Target, 60S ribosomal protein L27: MGKFMKPGKVVLVLAGRYSGRKAVIVKNIDDGTSDRPYSHALVAGIDRYPRKVTAAMGKKKIAKRSKIKSFVKVYNYNHLMPTRYSVDIPLDKTVVNKDVFRDPALNRQARREAKVKFEERYKTGKNKWFFQKLRF

Starting nanobody (numbered sequentially along the chain): QVQLQESGGGLVQAGGSLRLSCAASGSISSFNYMGWYRQAPGKQRELVAHSFEGEEPMYADSVKGRFTISRDNAKNTVYLQMNSLKPEDTAVYYCNAIDLRNGPNFKRYWGQGTQVTVSS

Here is the predicted structure of the unmutated complex.
């Protein structure tokens, strides 16, 4: 249960390979499981952010700059910071789930599903904060 | 070394108020994230409220309208004003700070905690 950690909530990753990256909660597990007896969540996130595009750019340049590299990973809540932002990006839960980590091919499919859906959303101009690299 | 120290906890009747304070040994302005968490016995530590630079404060639904997080940079302190307290607010309250500009591996700093007990 975390009122902050629900499907669609945008979080910041605080540790590990993807530290500093934004991700979205796909499934939250507030009370843990037998193999992970702590609060944790499956997230899909942005590893490589899309670059800025302008109306002056040609279609080929816009397409190249709009590409996203995604990741899918399970995190302990201690390694996530919830934000006020949520997104309604429809990830196919039959493709993006905890079982994908048992098989590299399923993991690749999950990352591709997230990539496709994130790129589609980016091109609409919605959820701009999610697609911007965290900066201070 | 950064140290956070909470104060202001105690025993209070339902409907009452408390103001928690969290003093930092370093400059509080160097932390662009400050948060209050709480942990009741047998439960996971949960976020209650946080302040993230450039954003409006966020609150757990269970405390919205009753609790207010604020900062006083001159006193190097973050506060949690808790009004209309309920027995279910009983917990140890912890201050948390992060400098989100100092990555890639961000350190969370925790205080020692202050007990809040709300009697009916």
């Amino acid at each position: 249960m975390g009122k902050f950690m629900k499907p669609g909530k945008v979080v910041l990753v605080l540790a590990g390979r993807y530290s500093g990256r934004k991700a979205v909660i796909v499934k939250n597990i507030d009370d843990g499981t037998s193999d992970r007896p702590y609060s944790h969540a499956l997230v899909a996130g942005i590893d490589r952010y899309p670059r800025k595009v302008t109306a002056a750019m040609g279609k080929k340049k816009i397409a190249k700059r709009s590409k996203i590299k995604s990741f899918v990973k399970v995190y302990n809540y201690n390694h996530l910071m919830p934000t006020r932002y949520s997104v309604d990006i429809p990830l196919d839960k039959t493709v993006v789930n905890k079982d994908v980590f048992r098989d590299p091919a399923l993991n690749r499919q999950a990352r591709r599903e997230a990539k496709v859906k994130f790129e589609e959303r980016y091109k609409t101009g919605k959820n701009k904060w999610f697609f911007q690299k965290l900066r201070f | 070394q950064v140290q956070l120290q909470e104060s202001g906890g105690g025993l209070v009747q339902a409907g009452g108020s408390l103001r928690l304070s969290c003093a930092a040994s370093g400059s509080i302005s160097s932390f662009n994230y400050m948060g209050w968490y709480r942990q009741a016995p047998g439960k996971q530590r949960e976020l209650v409220a946080h302040s993230f630079e450039g954003e409006e404060p966020m609150y757990a639904d269970s405390v919205k309208g009753r609790f207010t997080i604020s900062r006083d940079n001159a006193k190097n302190t973050v506060y949690l004003q808790m009004n209309s307290l309920k027995p279910e607010d009983t917990a140890v309250y912890y201050c948390n700070a992060i400098d989100l500009r100092n990555g890639p591996n961000f350190k969370r700093y925790w205080g020692q905690g202050t007990q809040v007990t709300v009697s009916s």

All structures and the effects of all substitutions are inferred from computed predictions, not measured.

## Round 1: M58E

M58E ranks better than the starting design and is carried forward. In CDR2, Met58 lies against the target's Phe4, Thr83 and Arg84. Glu58 keeps the Phe4 and Arg84 contacts and adds a salt bridge to the target's Lys9, so an acid plausibly suits this basic patch. Elsewhere, the binder's His50 gains contact with Phe4, and its Phe106 takes over from Phe52 and Arg101 against the target's Phe136.

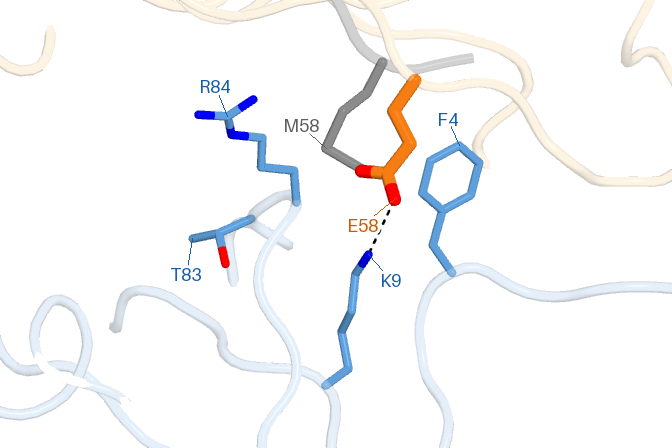
M58E, with the old side chain in gray, the new one in orange, and target residues Phe4, Lys9, Thr83 and Arg84 in blue. Throughout, dashed lines are the polar contacts of just the one model drawn; the description keeps to bonds found in a majority of the models.

## Round 2: I98L, G103E, F106L

Together, I98L, G103E and F106L in CDR3 rank far worse than the best design so far. Ile98 had rested on the target's Leu14 and Met81, Phe106 on Leu14, Gly20 and Phe136, and Gly103 had grazed Phe136. The variant cannot be placed reliably. Reshaping two nonpolar side chains and adding a charge nearby could each disturb this hydrophobic patch.

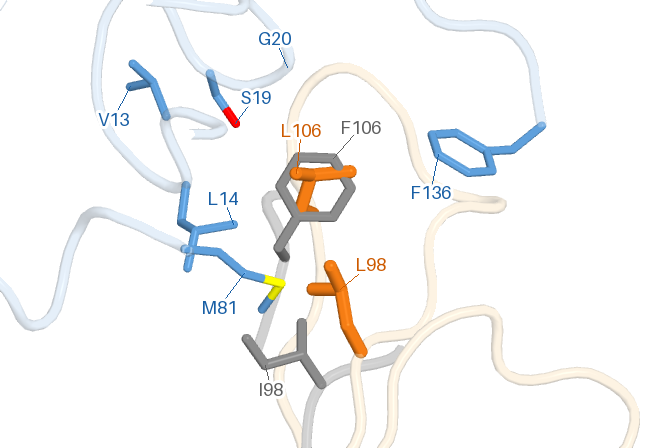
F106L and I98L with target residues Leu14, Gly20, Met81 and Phe136.

## Round 3: R108Q

With R108Q alone, predicted affinity is far lower. Arg108 in CDR3 had hydrogen-bonded to the backbone of the target's Asn78 and Leu80, and no dependable binding mode emerges with glutamine. The design at this stage appears to rely on those bonds, which a shorter, neutral side chain may not reproduce.

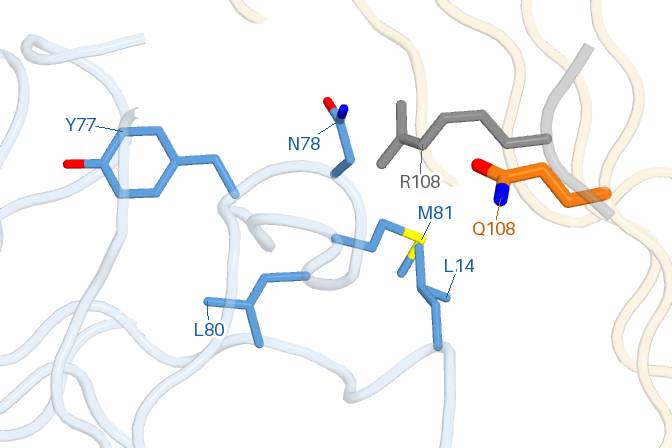
R108Q beside target residues Leu14, Asn78 and Leu80.

## Round 4: Y33L, R108L

The pair Y33L and R108L ranks far worse. It removes the CDR1 ring that lay on the target's Met81, along with the arginine's bonds to the target backbone, which a leucine side chain cannot make. The nanobody's position becomes uncertain, and either loss could be responsible.

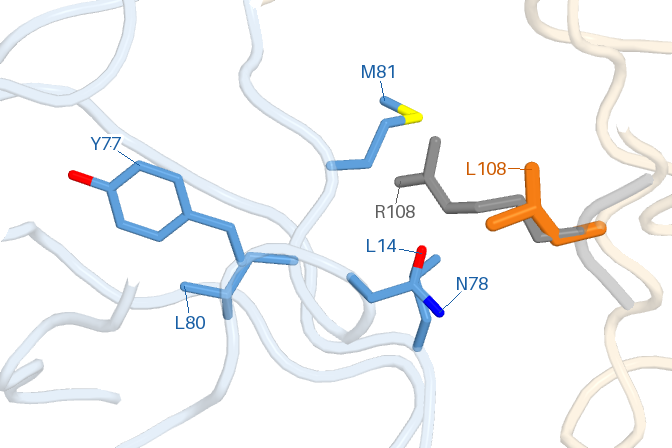
R108L laid onto the earlier design's pose, near target residues Asn78, Leu80 and Met81.

## Round 5: Y33W, E55D, Y59W

Combining Y33W, E55D and Y59W gives much lower predicted affinity. Beforehand, Tyr33 contacts the target's Met81, Glu55 in CDR2 forms a salt bridge with its Arg84, and Tyr59 brushes its Phe4. The variant has no trustworthy placement. Two bulky indole rings may crowd the interface, but their effect cannot be separated from that of the shorter acid.

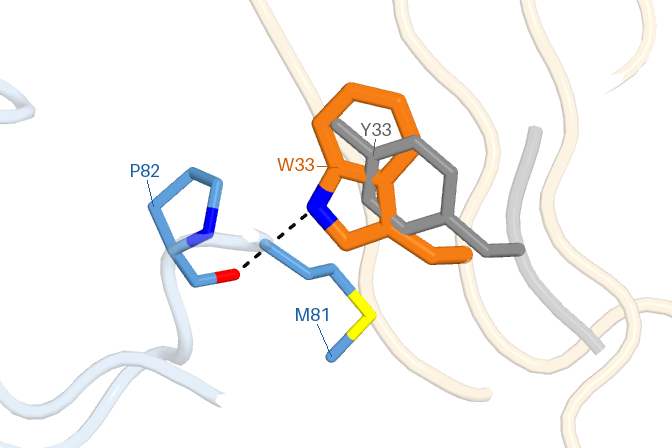
Y33W with target residues Met81 and Pro82.

## Round 6: Y33L, R108Y

Y33L with R108Y ranks far worse than the best design so far. As in round 4, the side chains that met the target's Met81 and its Asn78 and Leu80 backbone are both replaced, and the complex is poorly defined. Tyrosine can donate a hydrogen bond, but it does not rescue a design carrying Leu33.

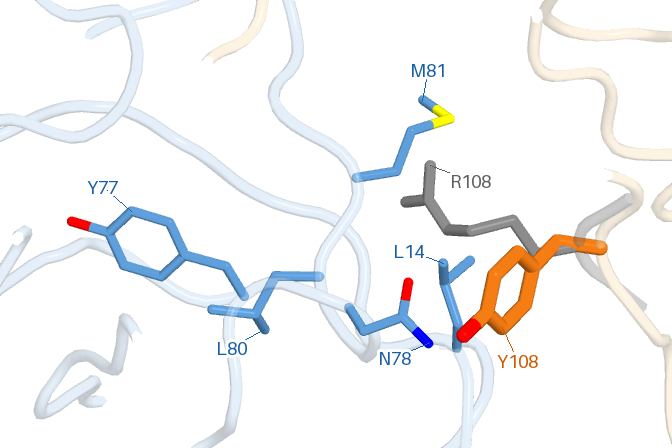
R108Y laid onto the earlier design's pose, with target residues Tyr77, Asn78 and Leu80.

## Round 7: E56D, I98F, P104A

After E56D, I98F and P104A, predicted affinity is far lower. Glu56 had only skimmed the target's Arg84, Ile98 had sat against Leu14 and Met81, and the backbone of Pro104 had hydrogen-bonded to the target's Ser19. No clear new contacts can be read. Phenylalanine may be too large at position 98, or losing proline may loosen CDR3.

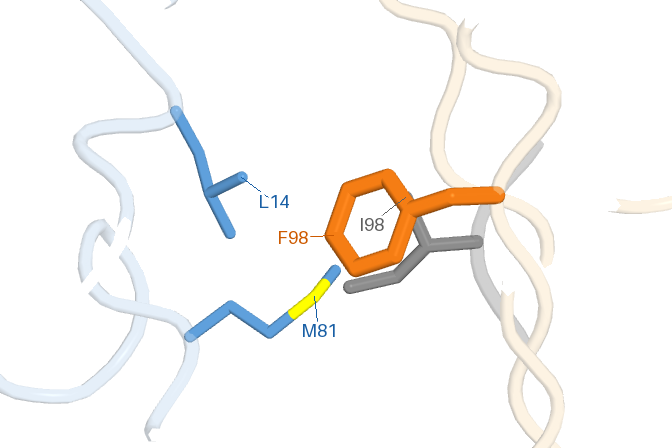
I98F with target residues Leu14 and Met81.

## Round 8: F106I

On its own, F106I ranks worse. Where Phe106 spans the target's Leu14, Gly20 and Phe136, Ile106 makes only glancing contact with Leu14, Ser19 and Gly20. The binder also loses the Glu58 salt bridge and the Pro104 hydrogen bond, though its Arg101 and Arg108 gain contact with Phe136 and Leu14, respectively. In this setting, the smaller side chain seems to fill the site less well.

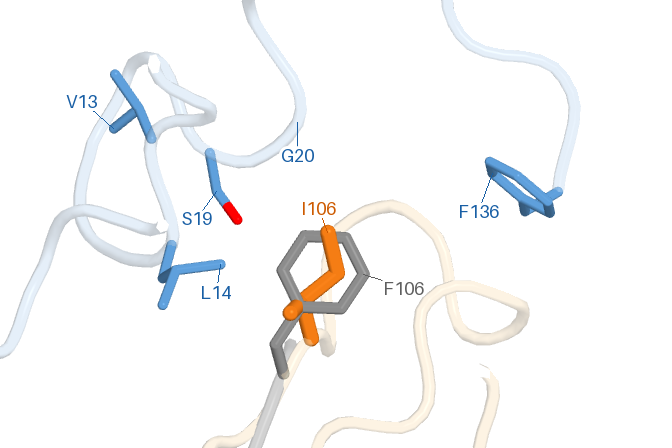
F106I among target residues Leu14, Ser19, Gly20 and Phe136.

## Round 9: L100P, R101I, F106D

The CDR3 substitutions L100P, R101I and F106D rank far worse. Leu100 had covered the target's Leu12 and Met81, and Phe106 the surface around Leu14, while Arg101 had no consistent partner. The variant finds no convincing position. Proline may distort the loop, and aspartate would bring a charge to a largely nonpolar surface.

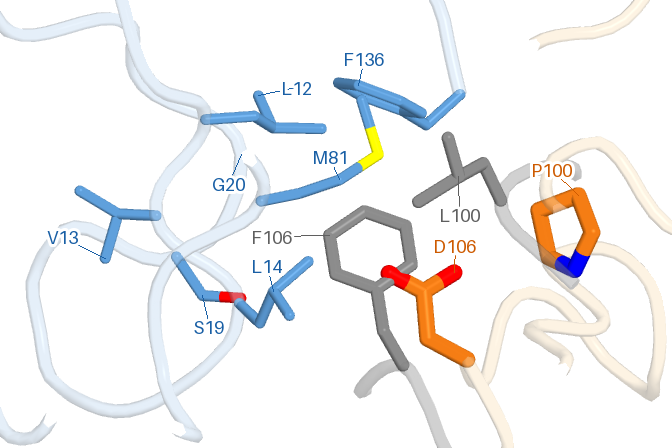
F106D and L100P laid onto the earlier design's pose, with target residues Leu12, Leu14, Met81 and Phe136.

## Round 10: E58L, P104Q, F106V

With E58L, P104Q and F106V, predicted affinity is lower. Leu58 lies against the target's Phe4, Pro82, Thr83 and Arg84 but cannot pair with Lys9. Gln104 lacks the proline's backbone bond to the target's Ser19, and Val106 touches Leu14 and Ser19 without reaching Phe136. The nanobody shifts, bringing its Asn32 to Phe136 and its Glu55 into a hydrogen bond with the target's Trp129. These gains apparently do not offset the losses.

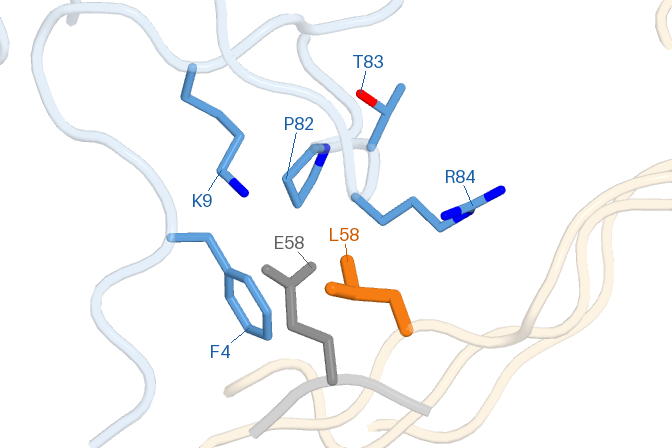
E58L with target residues Phe4, Lys9, Pro82, Thr83 and Arg84.

## Round 11: L100V

L100V ranks far worse than the best design so far. Leu100 bridges the target's Leu12 and Met81, and with valine the nanobody has no well-defined placement. Both side chains are hydrophobic, so leucine's longer reach or its shape probably matters here.

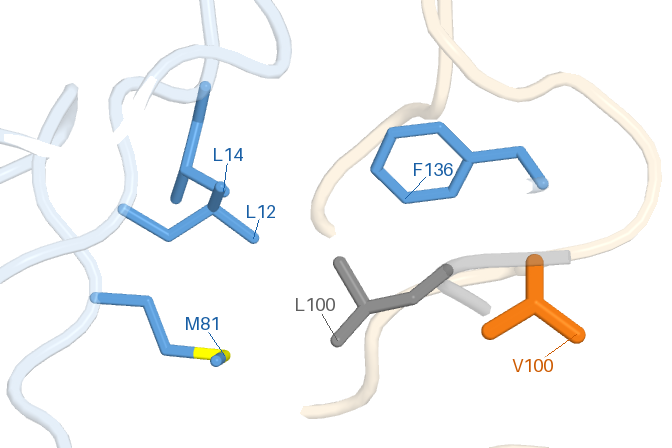
L100V with target residues Leu12, Leu14, Met81 and Phe136.

## Round 12: E55L, R108V

E55L plus R108V leaves predicted affinity much lower. These nonpolar side chains can form neither Glu55's salt bridge to the target's Arg84 nor Arg108's bonds to the target backbone. The modelled complex is unreliable, and the share of each loss is unknown.

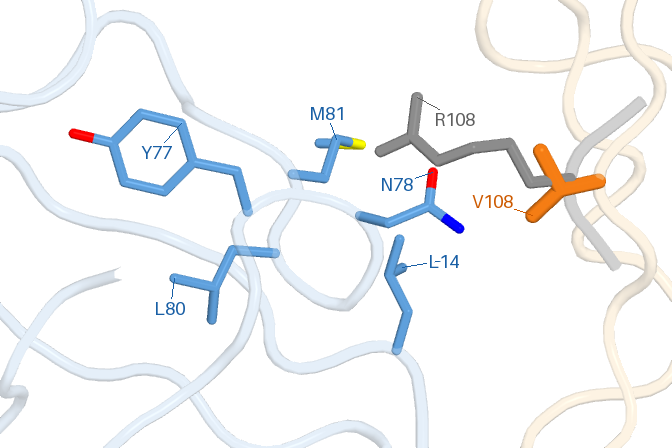
R108V laid onto the earlier design's pose, beside target residues Leu14, Asn78 and Leu80.

## Round 13: H50W, F52L, E55D

A variant carrying H50W, F52L and E55D in CDR2 ranks far worse. Trp50 keeps the histidine's contacts with the target's Phe4 and Pro82 and adds Thr83. Leu52 meets the target's Phe136 instead of Met81, and Asp55 retains the salt bridge to Arg84. However, the binder's Glu58 loses both Lys9 and Arg84, and its Phe106 loses Phe136. The cost may lie partly in these knock-on changes.

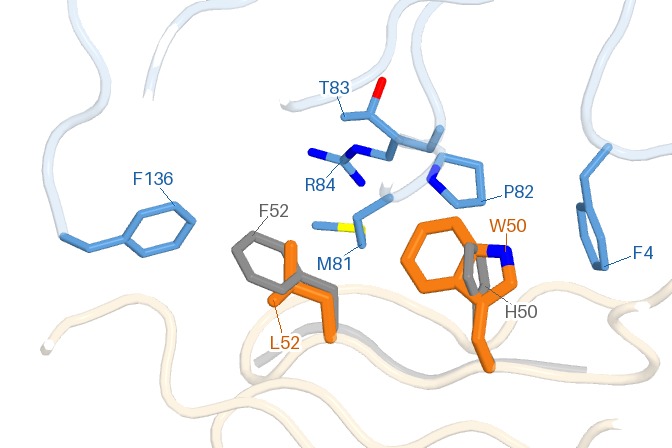
H50W and F52L with target residues Phe4, Met81, Pro82, Thr83 and Phe136.

## Round 14: F106H

F106H makes predicted affinity far lower. Phenylalanine's contacts with the target's Leu14, Gly20 and Phe136 give way to an uncertain binding mode. Histidine is also a flat ring but is smaller and more polar, which suggests that hydrophobicity matters at this site.

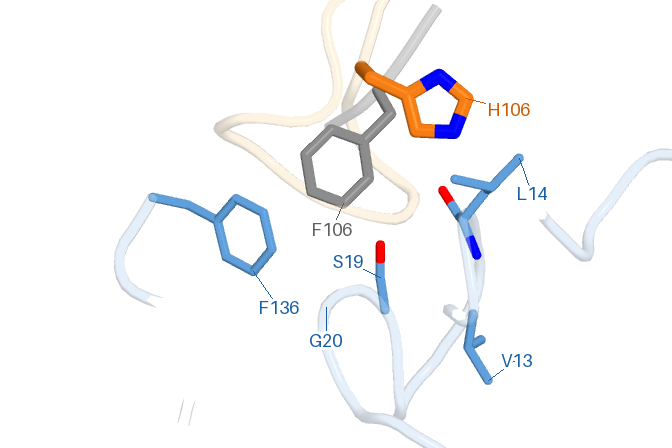
F106H laid onto the earlier design's pose, with target residues Leu14, Gly20 and Phe136.

## Round 15: R108S

R108S ranks far worse, so the best design so far still carries only M58E. Serine is probably too short to reach the backbone of the target's Asn78 and Leu80 as arginine does, and the variant cannot be positioned with confidence.

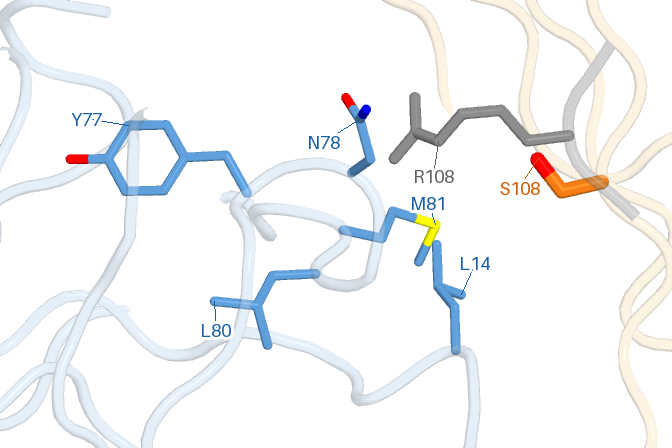
R108S near target residues Tyr77, Asn78 and Leu80.

## Round 16: M34V, G103L, R108Q

M34V, G103L and R108Q together rank better, and all three are carried forward. Position 34 in CDR1 has no stable target contact before or after. Leu103 lies against the target's Leu134 and Phe136, where glycine hardly made contact, while Gln108 gives up the arginine's hydrogen bonds and just brushes Leu14 and Asn78.

Elsewhere, the binder's Leu47 reaches the target's Met1, its Phe52 replaces Phe106 against Phe136, and its Tyr59 backbone bonds to Lys3. The Glu58 salt bridge is lost. Since R108Q alone ranks far worse in round 3, its companions evidently compensate. The new hydrophobic contact of Leu103 is a likely cause, though no variant separates it from M34V.

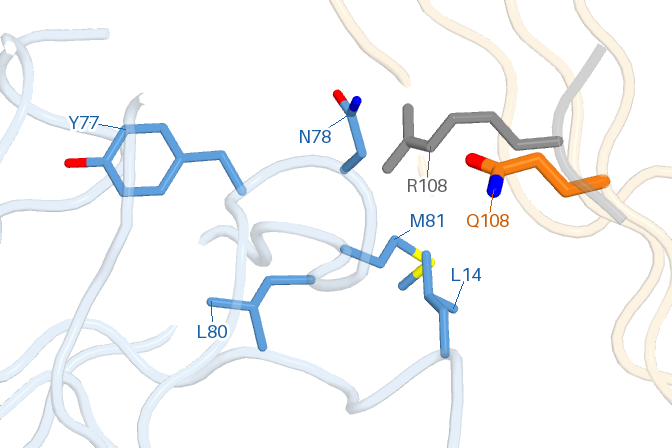
R108Q with target residues Leu14, Tyr77, Asn78, Leu80 and Met81.

## Round 17: E55Q, F106I

With E55Q and F106I, predicted affinity is far higher, and both are carried forward. Glu55, which by now touches the target's Arg84 and Tyr85 and hydrogen-bonds to the latter, becomes a glutamine that contacts only Arg84. Ile106 rests on the target's Leu14 as Phe106 did, and the binder's Pro104 loses some packing against Ser19.

These contacts do not explain the gain. Unlike in round 8, Phe106 has already lost the target's Phe136, so its ring may be easier to spare, but neither substitution can be credited alone.

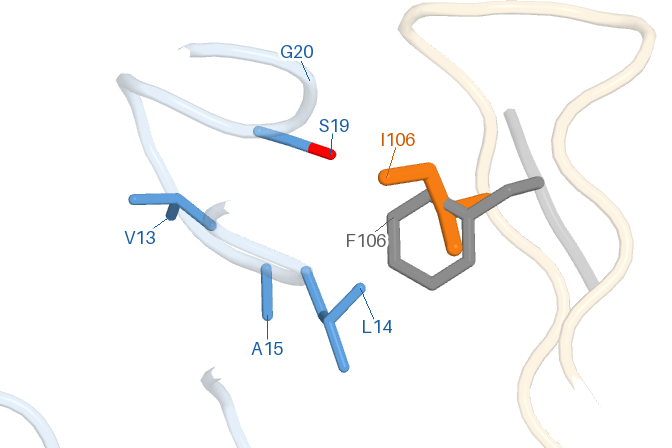
F106I with target residues Val13, Leu14, Ala15, Ser19 and Gly20.

## Round 18: F52D, R101V

F52D with R101V ranks far worse than the best design so far. Phe52 had nestled among the target's Met81, Trp129 and Phe136, whereas Arg101 only grazed Phe136. No reliable complex is predicted. Putting a charge into that hydrophobic cluster is the likelier cause, although the two substitutions are not tested separately.

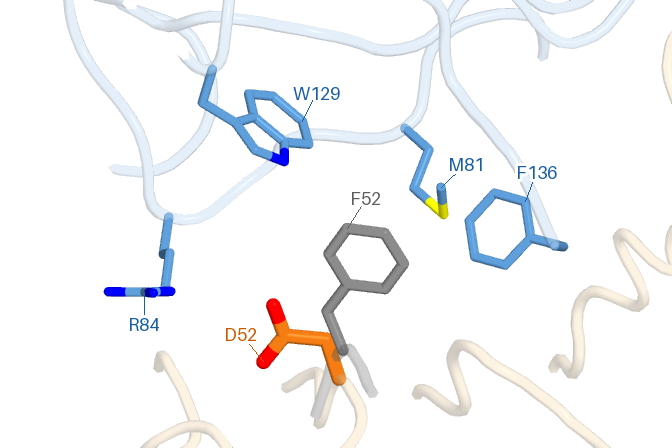
F52D with target residues Met81, Arg84, Trp129 and Phe136.

## The resulting design

The best design overall comes from round 17. It carries M34V, E55Q, M58E, G103L, F106I and R108Q, ranks far better than the start, and has a confidently predicted interface.

Final sequence: QVQLQESGGGLVQAGGSLRLSCAASGSISSFNYVGWYRQAPGKQRELVAHSFEGQEPEYADSVKGRFTISRDNAKNTVYLQMNSLKPEDTAVYYCNAIDLRNLPNIKQYWGQGTQVTVSS

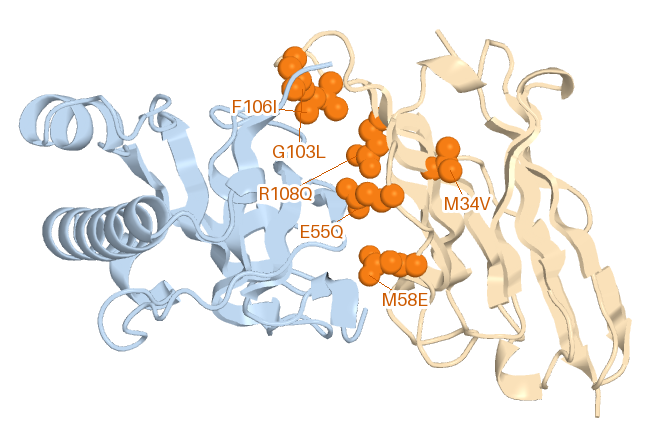
The whole final complex, with the target in pale blue, the binder in pale orange and the side chains that differ from the start as orange spheres.

## What the target wants

The predictions favor closely fitted hydrophobic cover of the target's Leu12, Leu14, Met81 and Phe136. On the binder, that means aromatic Tyr33 and Phe52, aliphatic Ile98 and Leu100, and a nonpolar residue at 106, where the choice of phenylalanine or isoleucine appears to depend on the other substitutions. Leu103 extends this cover to the target's Leu134.

A second patch sets the binder's Leu47, His50 and Glu58 against the target's Phe4, with Gln55 and Glu58 beside its Arg84. Glutamate is favored over methionine at 58, although its salt bridge does not persist. Polar links join the binder's Tyr59 and Asp61 to the target's Lys3, Glu56 to Arg84, Pro104 to Ser19, and Gln108 to Asn78. Position 108 seems to need a long hydrogen-bond donor: arginine, or glutamine when accompanied by M34V and G103L.

The predictions disfavor valine at 100, histidine at 106 and serine at 108. Less certainly, because they come only in combinations, acids at 52 or 106 and replacements for Tyr33 or Ile98 are also best avoided. A substitution that ranks worse alone can still belong to a better-ranked design once other positions change.